# A nanobody against a bacterial YCII-related protein

The binder covers a surface of a bacterial YCII-related domain-containing protein that runs from a helical region onto a neighbouring strand, mixing greasy side chains with several glutamates.

Target sequence: MYIVNLNYIKEVSEVEKHLEEHIKFLEKYYEMGKFICSGRKNPRTGGVILLNAESLSEVEKIILEDPFNINEIAEYEITEFFPTKYNKNFKIFVE

Starting nanobody: QVQLQESGGGLVQAGGSLRLSCAASGSISSLAFMGWYRQAPGKEREQVAGITIVGTIAYADSVKGRFTISRDNDTVYLQMNSLKPEDTAVYYCAARPFGVIRISIRNKYWGQGTQVTVSS

Predicted starting complex, target first:
Amino acid sequence: MYIVNLNYIKEVSEVEKHLEEHIKFLEKYYEMGKFICSGRKNPRTGGVILLNAESLSEVEKIILEDPFNINEIAEYEITEFFPTKYNKNFKIFVE
Amino acid sequence: QVQLQESGGGLVQAGGSLRLSCAASGSISSLAFMGWYRQAPGKEREQVAGITIVGTIAYADSVKGRFTISRDNDTVYLQMNSLKPEDTAVYYCAARPFGVIRISIRNKYWGQGTQVTVSS
């Protein structure tokens, strides 16, 4: 399971120019069942995406589809972790 | 290391066309991103166009509909049509590696640049 930490490197006004396209990218991967949840950080310095993927290479390829990546809006840090403890209602995402 | 070599720059009249190419060479497995940047005298360098290994493409608003980026493995092309005097700049090829856990927008590899001059 992977956490993608997204950090804005441009002003929020530039982020907003690409926000609609970024939302379409998110919707694609929710529909594929890859994205579990995502949200804006507080303070609004970026976002976080929780996802399942087969490899780090797959996660990197997914990020390269993000309009925020190619338009130089955001930078990303990928963390892989293995859920060993979780709420019983979260089990459907662990297996 | 990776070396990037641009070609295809020159002098052209307004309304004309040029095709830039950039070939990557050296010891590399793949490039996640290749792009074109330009810098006019006294101005900041700006992204003109970019293309990823997964086929995602972006253009600067100032060149949309006039410029087309394409990629064949480790060679990137920029077809520039309907050129304007304001397109005059040094054009740089740049690239970022694949297989990283920290995806930066800072390009790791840069070409030496090719001059494009558009006369009125």
């Amino acid at each position: 399971m992977y956490i993608v930490n997204l950090n804005y490197i441009k002003e929020v006004s530039e982020v907003e120019k690409h926000l609609e396209e970024h939302i379409k990218f998110l919707e694609k991967y929710y529909e594929m069942g890859k994205f579990i949840c995502s949200g804006r950080k507080n303070p609004r310095t970026g976002g976080v995406i929780l996802l399942n993927a087969e490899s780090l290479s797959e996660v990197e390829k997914i990020i390269l589809e993000d309009p925020f990546n190619i338009n130089e809006i955001a930078e990303y840090e990928i963390t892989e972790f293995f859920p060993t403890k979780y709420n019983k209602n979260f089990k459907i995402f662990v297996e | 290391q990776v070396q990037l070599q641009e070609s295809g720059g020159g002098l052209v009249q307004a309304g004309g066309s040029l095709r830039l190419s950039c070939a990557a060479s050296g010891s590399i497995s793949s490039l996640a991103f290749m792009g074109w940047y330009r810098q006019a005298p006294g101005k900041e360098r700006e992204q003109v166009a970019g293309i990823t290994i997964v086929g995602t493409i972006a253009y600067a608003d100032s060149v949309k509909g006039r410029f087309t980026i394409s990629r064949d493995n480790d060679t990137v092309y920029l077809q520039m049509n309907s050129l304007k005097p304001e397109d005059t700049a040094v054009y740089y090829c740049a690239a970022r590696p694949f297989g990283v856990i920290r995806i930066s927008i800072r390009n790791k590899y840069w070409g030496q640049g090719t001059q494009v001059t558009v006369s009125s």

The nanobody's CDR1 and CDR2 lie over the target's L64 and I70, while CDR3 reaches E60 and follows the strand from E75 to I78. Numbering is sequential along each chain, with no antibody scheme. All structures and binding outcomes here are computed, not measured. Each mutant makes one change to the running best, initially the starting nanobody.

## 1. Position 98

Does predicted binding go up, go down or stay flat after F to W at position 98? Down.

This CDR3 phenylalanine rests against the target's S57, E60, K61 and L64. Tryptophan keeps all but S57, and the binder's V100 and I105 lose backbone hydrogen bonds to the target's E60 and E75. The larger ring may nudge the loop out of place.

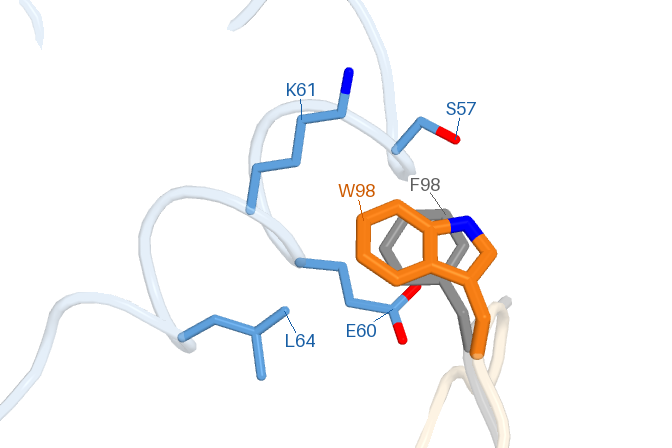
F to W at position 98 near the target's S57, E60, K61 and L64, with the old side chain gray, the new one orange and target residues blue. Throughout, dashed lines are the polar contacts of just the one model drawn; the text follows the consensus of the predictions, so the two can differ.

## 2. Position 101

Is modelled binding worse or better with I to V at position 101? Neither; it is about the same.

Both CDR3 residues touch the target's L56 and form a backbone hydrogen bond with its I78. Isoleucine's extra carbon appears dispensable.

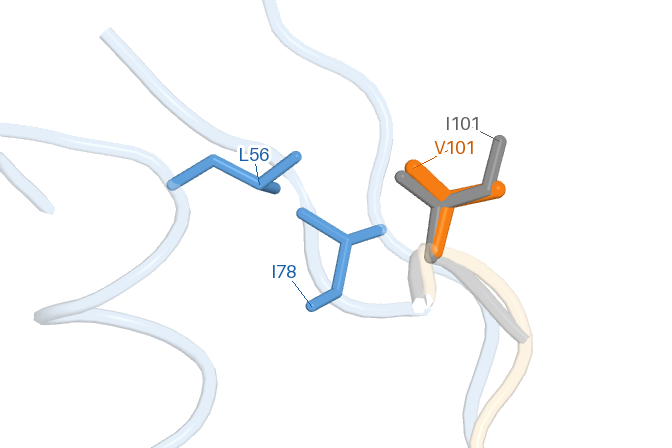
I to V at position 101, beside the target's L56 and I78.

## 3. Position 32

Is A to N at position 32 expected to improve, impair or maintain binding? It likely impairs it severely.

This CDR1 residue touches the target's L64 before and after, but asparagine presses a larger, polar group against a greasy side chain, a plausible cost. CDR3 also adjusts, gaining contact with the target's I78 while losing S57 and a hydrogen bond to E75.

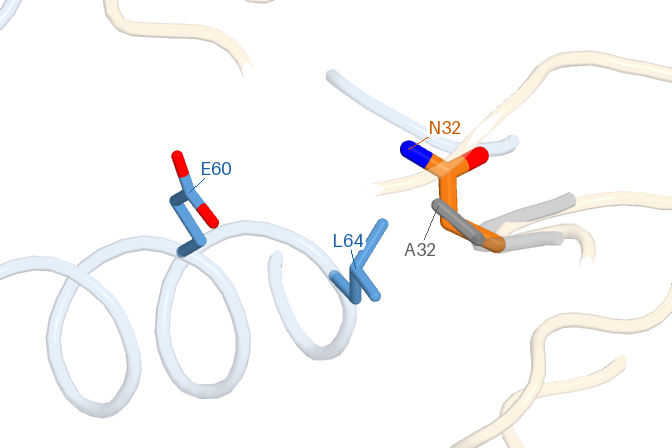
A to N at position 32, with the target's E60 and L64.

## 4. Position 103

Is the mutant with I to R at position 103 predicted to bind worse than the running best? No, about the same.

This CDR3 isoleucine nestles against the target's E60, I63 and Y76, with a backbone bond to Y76. Arginine holds no lasting contact, and neighbouring hydrogen bonds to the target's E60 and I78 disappear. These losses leave the steady outcome unexplained.

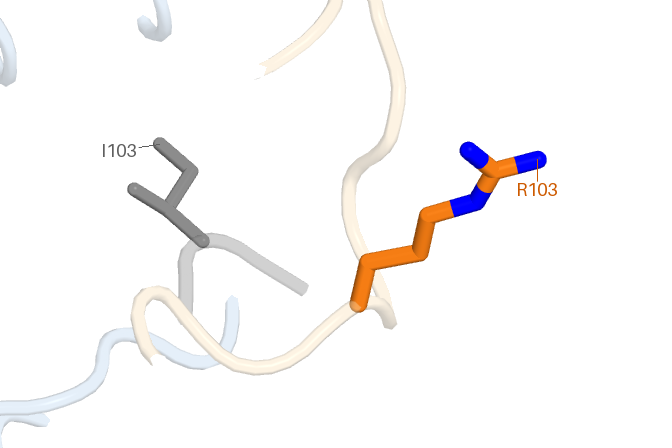
I to R at position 103, with the old binder laid onto the new pose and no target residue close enough to draw.

## 5. Position 52

Could you tell me whether T to V at position 52 improves predicted affinity? No, it drops sharply.

This CDR2 threonine sits against the target's L64 and I70. Valine has a similar shape but a methyl in place of the hydroxyl. That hydroxyl might support the loop, but the mutant cannot be placed reliably on the target, so the cause is uncertain.

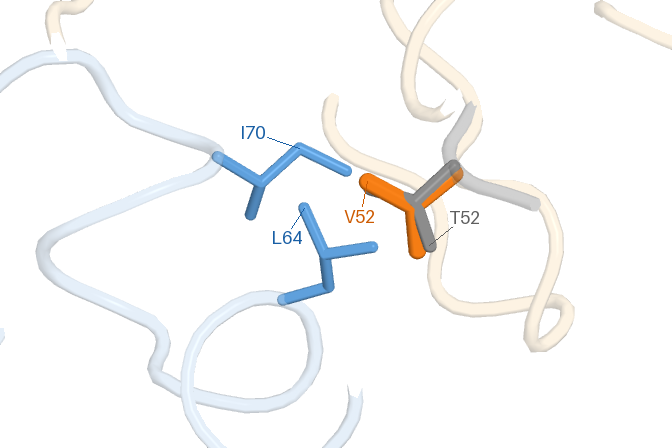
T to V at position 52, with the target's L64 and I70.

## 6. Position 99

Is G to S at position 99 a predicted upgrade? No, a large downgrade.

Serine keeps this CDR3 glycine's backbone hydrogen bond to the target's E60. However, the binder's V100 loses its own bond to E60, and its F98 leaves the target's S57. The loop may need a bend that glycine makes most easily.

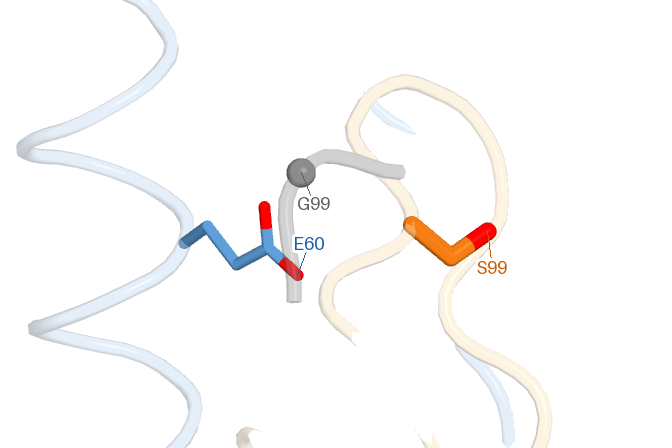
G to S at position 99 near the target's E60, with the old binder laid onto the new pose.

## 7. Position 104

Is computed binding up, down or flat after S to D at position 104? Up, making this the running best.

This CDR3 serine touches and hydrogen-bonds to the target's E75. Aspartate instead puts a negative charge near that glutamate, normally a penalty, and the binder's I105 loses its bond to E75. The binder's R96 gains a hydrogen bond to the target's N69, which may compensate, but the contacts do not fully explain the gain.

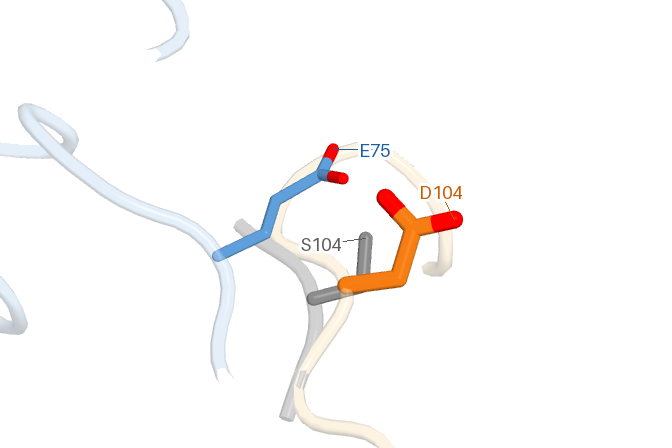
S to D at position 104, beside the target's E75.

## 8. Position 100

Is predicted binding worse or better with V to R at position 100? Neither; it is essentially unchanged.

This CDR3 position bonds to the target's E60 through its backbone either way, and arginine adds no salt bridge. The binder's I103 gains contact with E60, while its F98 withdraws from the target's S57, K61 and L64 at no evident net cost.

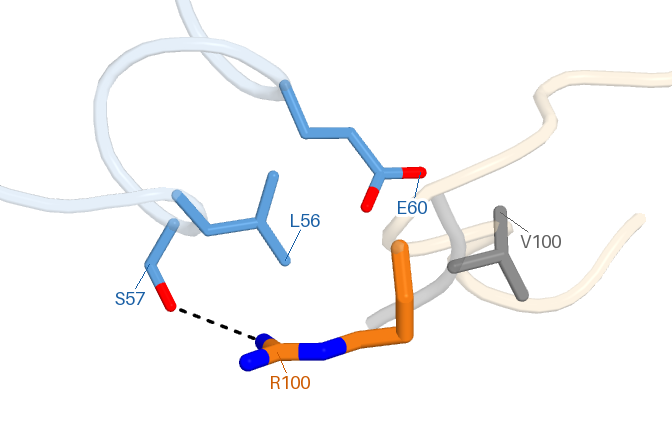
V to R at position 100, with the target's L56, S57 and E60.

## 9. Position 103

Should we expect I to Y at position 103 to improve, impair or maintain binding? It likely impairs it.

Tyrosine retains the contacts with the target's Y76, reaches E60 and I78, and hydrogen-bonds to E60. However, it gives up the target's I63, while the binder's F98 and I101 lose the target's S57 and L56. The rigid ring may displace its neighbours.

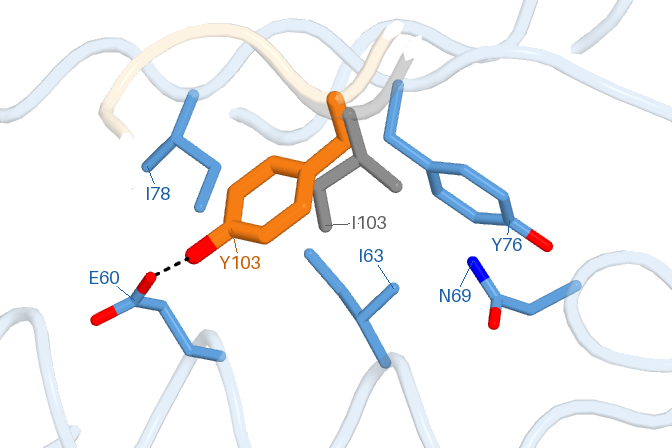
I to Y at position 103, among the target's E60, I63, N69, Y76 and I78.

## 10. Position 56

Does T to H at position 56 give a worse predicted binder than the running best? Yes, it does.

This CDR2 threonine hydrogen-bonds to the backbone of the target's L64 and leans on I70. Histidine does neither and touches the target's E65 instead, apparently a poor trade.

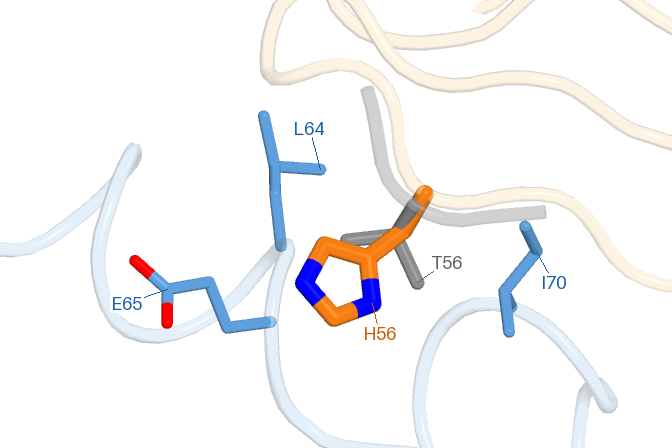
T to H at position 56, with the target's L64, E65 and I70.

## 11. Position 100

Could you say whether V to G at position 100 improves modelled affinity? Yes, it improves, and this mutant becomes the running best.

The backbone bond to the target's E60 survives. The binder's I103 gains contact with E60 and its F98 loses the target's S57 and K61. Arginine causes similar shifts without benefit, so the advantage may lie in glycine's backbone freedom.

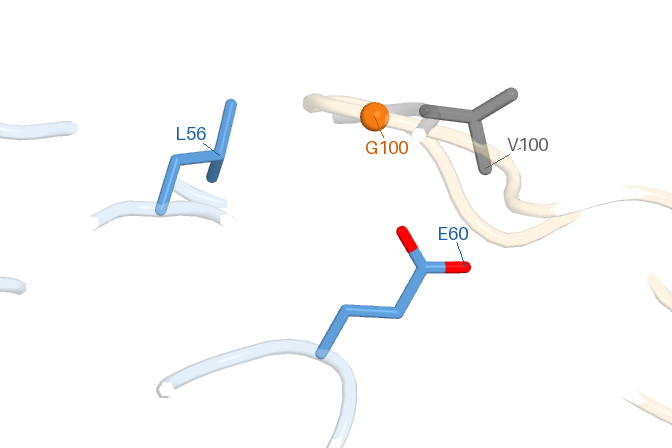
V to G at position 100, with the target's L56 and E60.

## 12. Position 101

Is I to T at position 101 a predicted upgrade? No, more of a sidegrade.

Threonine preserves the contact with the target's L56 and the backbone bond to I78. This spot seems to tolerate some polarity.

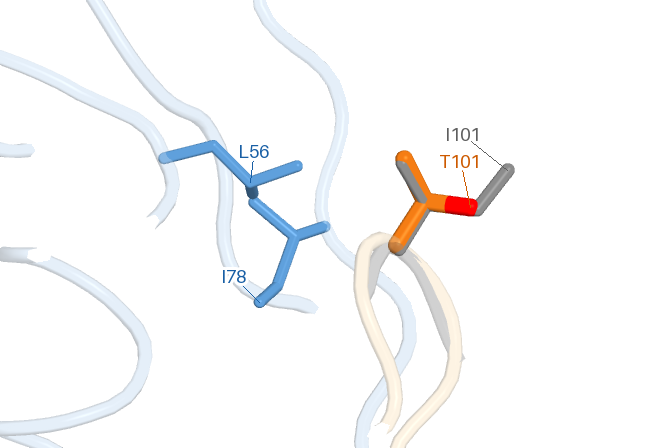
I to T at position 101, beside the target's L56 and I78.

## 13. Position 56

Is predicted binding up, down or flat after T to W at position 56? Far down.

Like histidine, tryptophan touches the target's E65 and forfeits threonine's hold on L64 and I70. The steeper fall suggests that extra bulk worsens the fit.

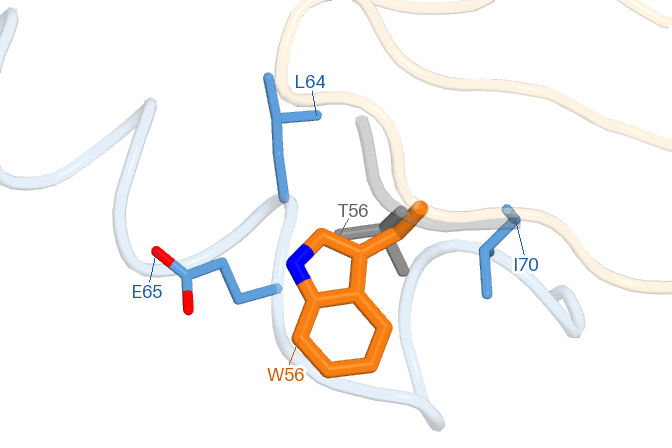
T to W at position 56, with the target's L64, E65 and I70.

## 14. Position 105

Is computed binding worse or better with I to P at position 105? Better, so this becomes the running best.

This CDR3 isoleucine touches the target's I9 and E72. Proline keeps both and adds A74 and E75, while the binder's D104 and R106 settle against the target's E75 and I9. Its ring may fix the loop in a close-fitting shape.

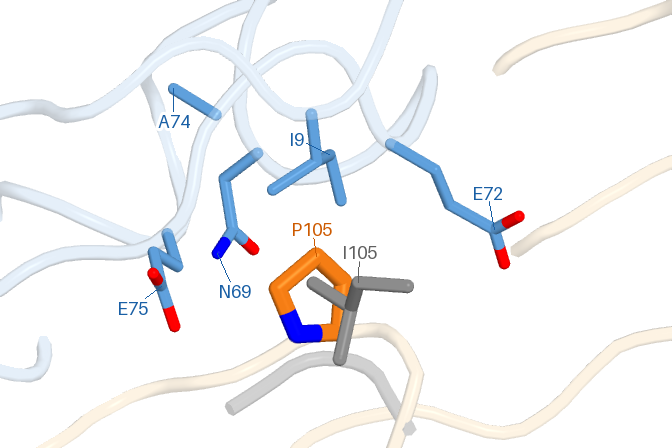
I to P at position 105, among the target's I9, N69, E72, A74 and E75.

## 15. Position 101

Is I to K at position 101 expected to improve, impair or maintain binding? It likely maintains it.

Lysine also touches the target's L56 and keeps the backbone bond to I78. That bond probably matters more than the side chain's identity.

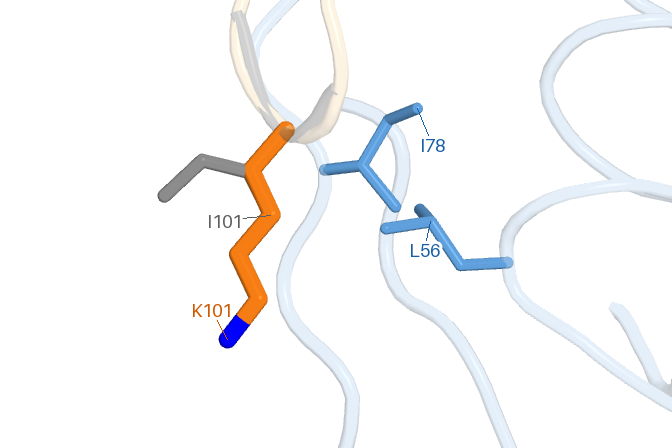
I to K at position 101, beside the target's L56 and I78.

## 16. Position 50

Does G to Y at position 50 give a worse predicted binder than the running best? Yes, far worse.

This CDR2 glycine only grazes the target's I70. Tyrosine makes fuller contact, but the binder's F33 loses I70 and its framework Y37 loses all hold on the target's E72. The binder's F98 regains the target's K61, yet the new ring appears to crowd out more valuable contacts.

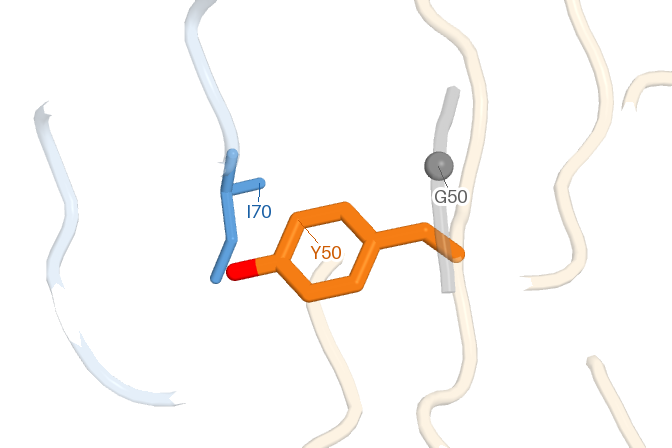
G to Y at position 50, beside the target's I70.

## What this target wants

The best design overall carries S to D at position 104, V to G at position 100 and I to P at position 105. It is predicted to bind far better than the start, with a confidently modelled interface.

Final nanobody: QVQLQESGGGLVQAGGSLRLSCAASGSISSLAFMGWYRQAPGKEREQVAGITIVGTIAYADSVKGRFTISRDNDTVYLQMNSLKPEDTAVYYCAARPFGGIRIDPRNKYWGQGTQVTVSS

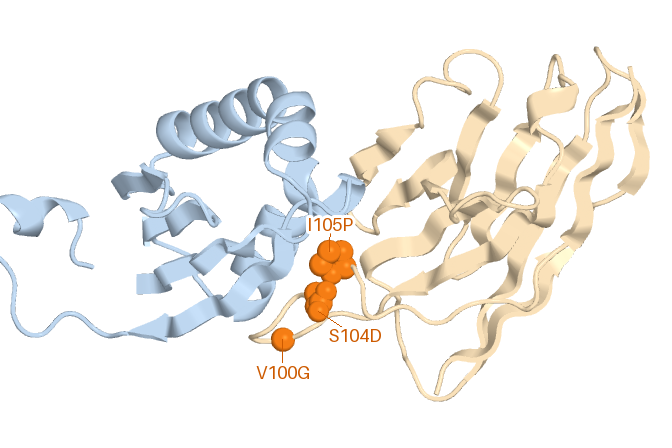
The final complex, with the target pale blue, the binder pale orange and side chains that differ from the start as orange spheres.

Over the target's L64 and I70, the predictions favor compact binder residues: A32, G50, T52 and the hydrogen-bonding T56. These lie alongside the binder's F33 on I70 and its Y37 on the target's E72.

In CDR3, they favor glycines at 99 and 100 for backbone bonds to the target's E60, followed by D104 and P105 near its E75. Binder positions 101 and 103 pair with the target's strand through their backbones. Position 101 accepts I, V, T or K, while 103 does better with I than Y and tolerates R. The binder's R102, R106 and K108 form salt bridges with the target's glutamates, though no mutant tests them.

The predictions argue against rings at binder positions 50 and 56, tryptophan at 98, asparagine at 32, valine at 52 and serine at 99.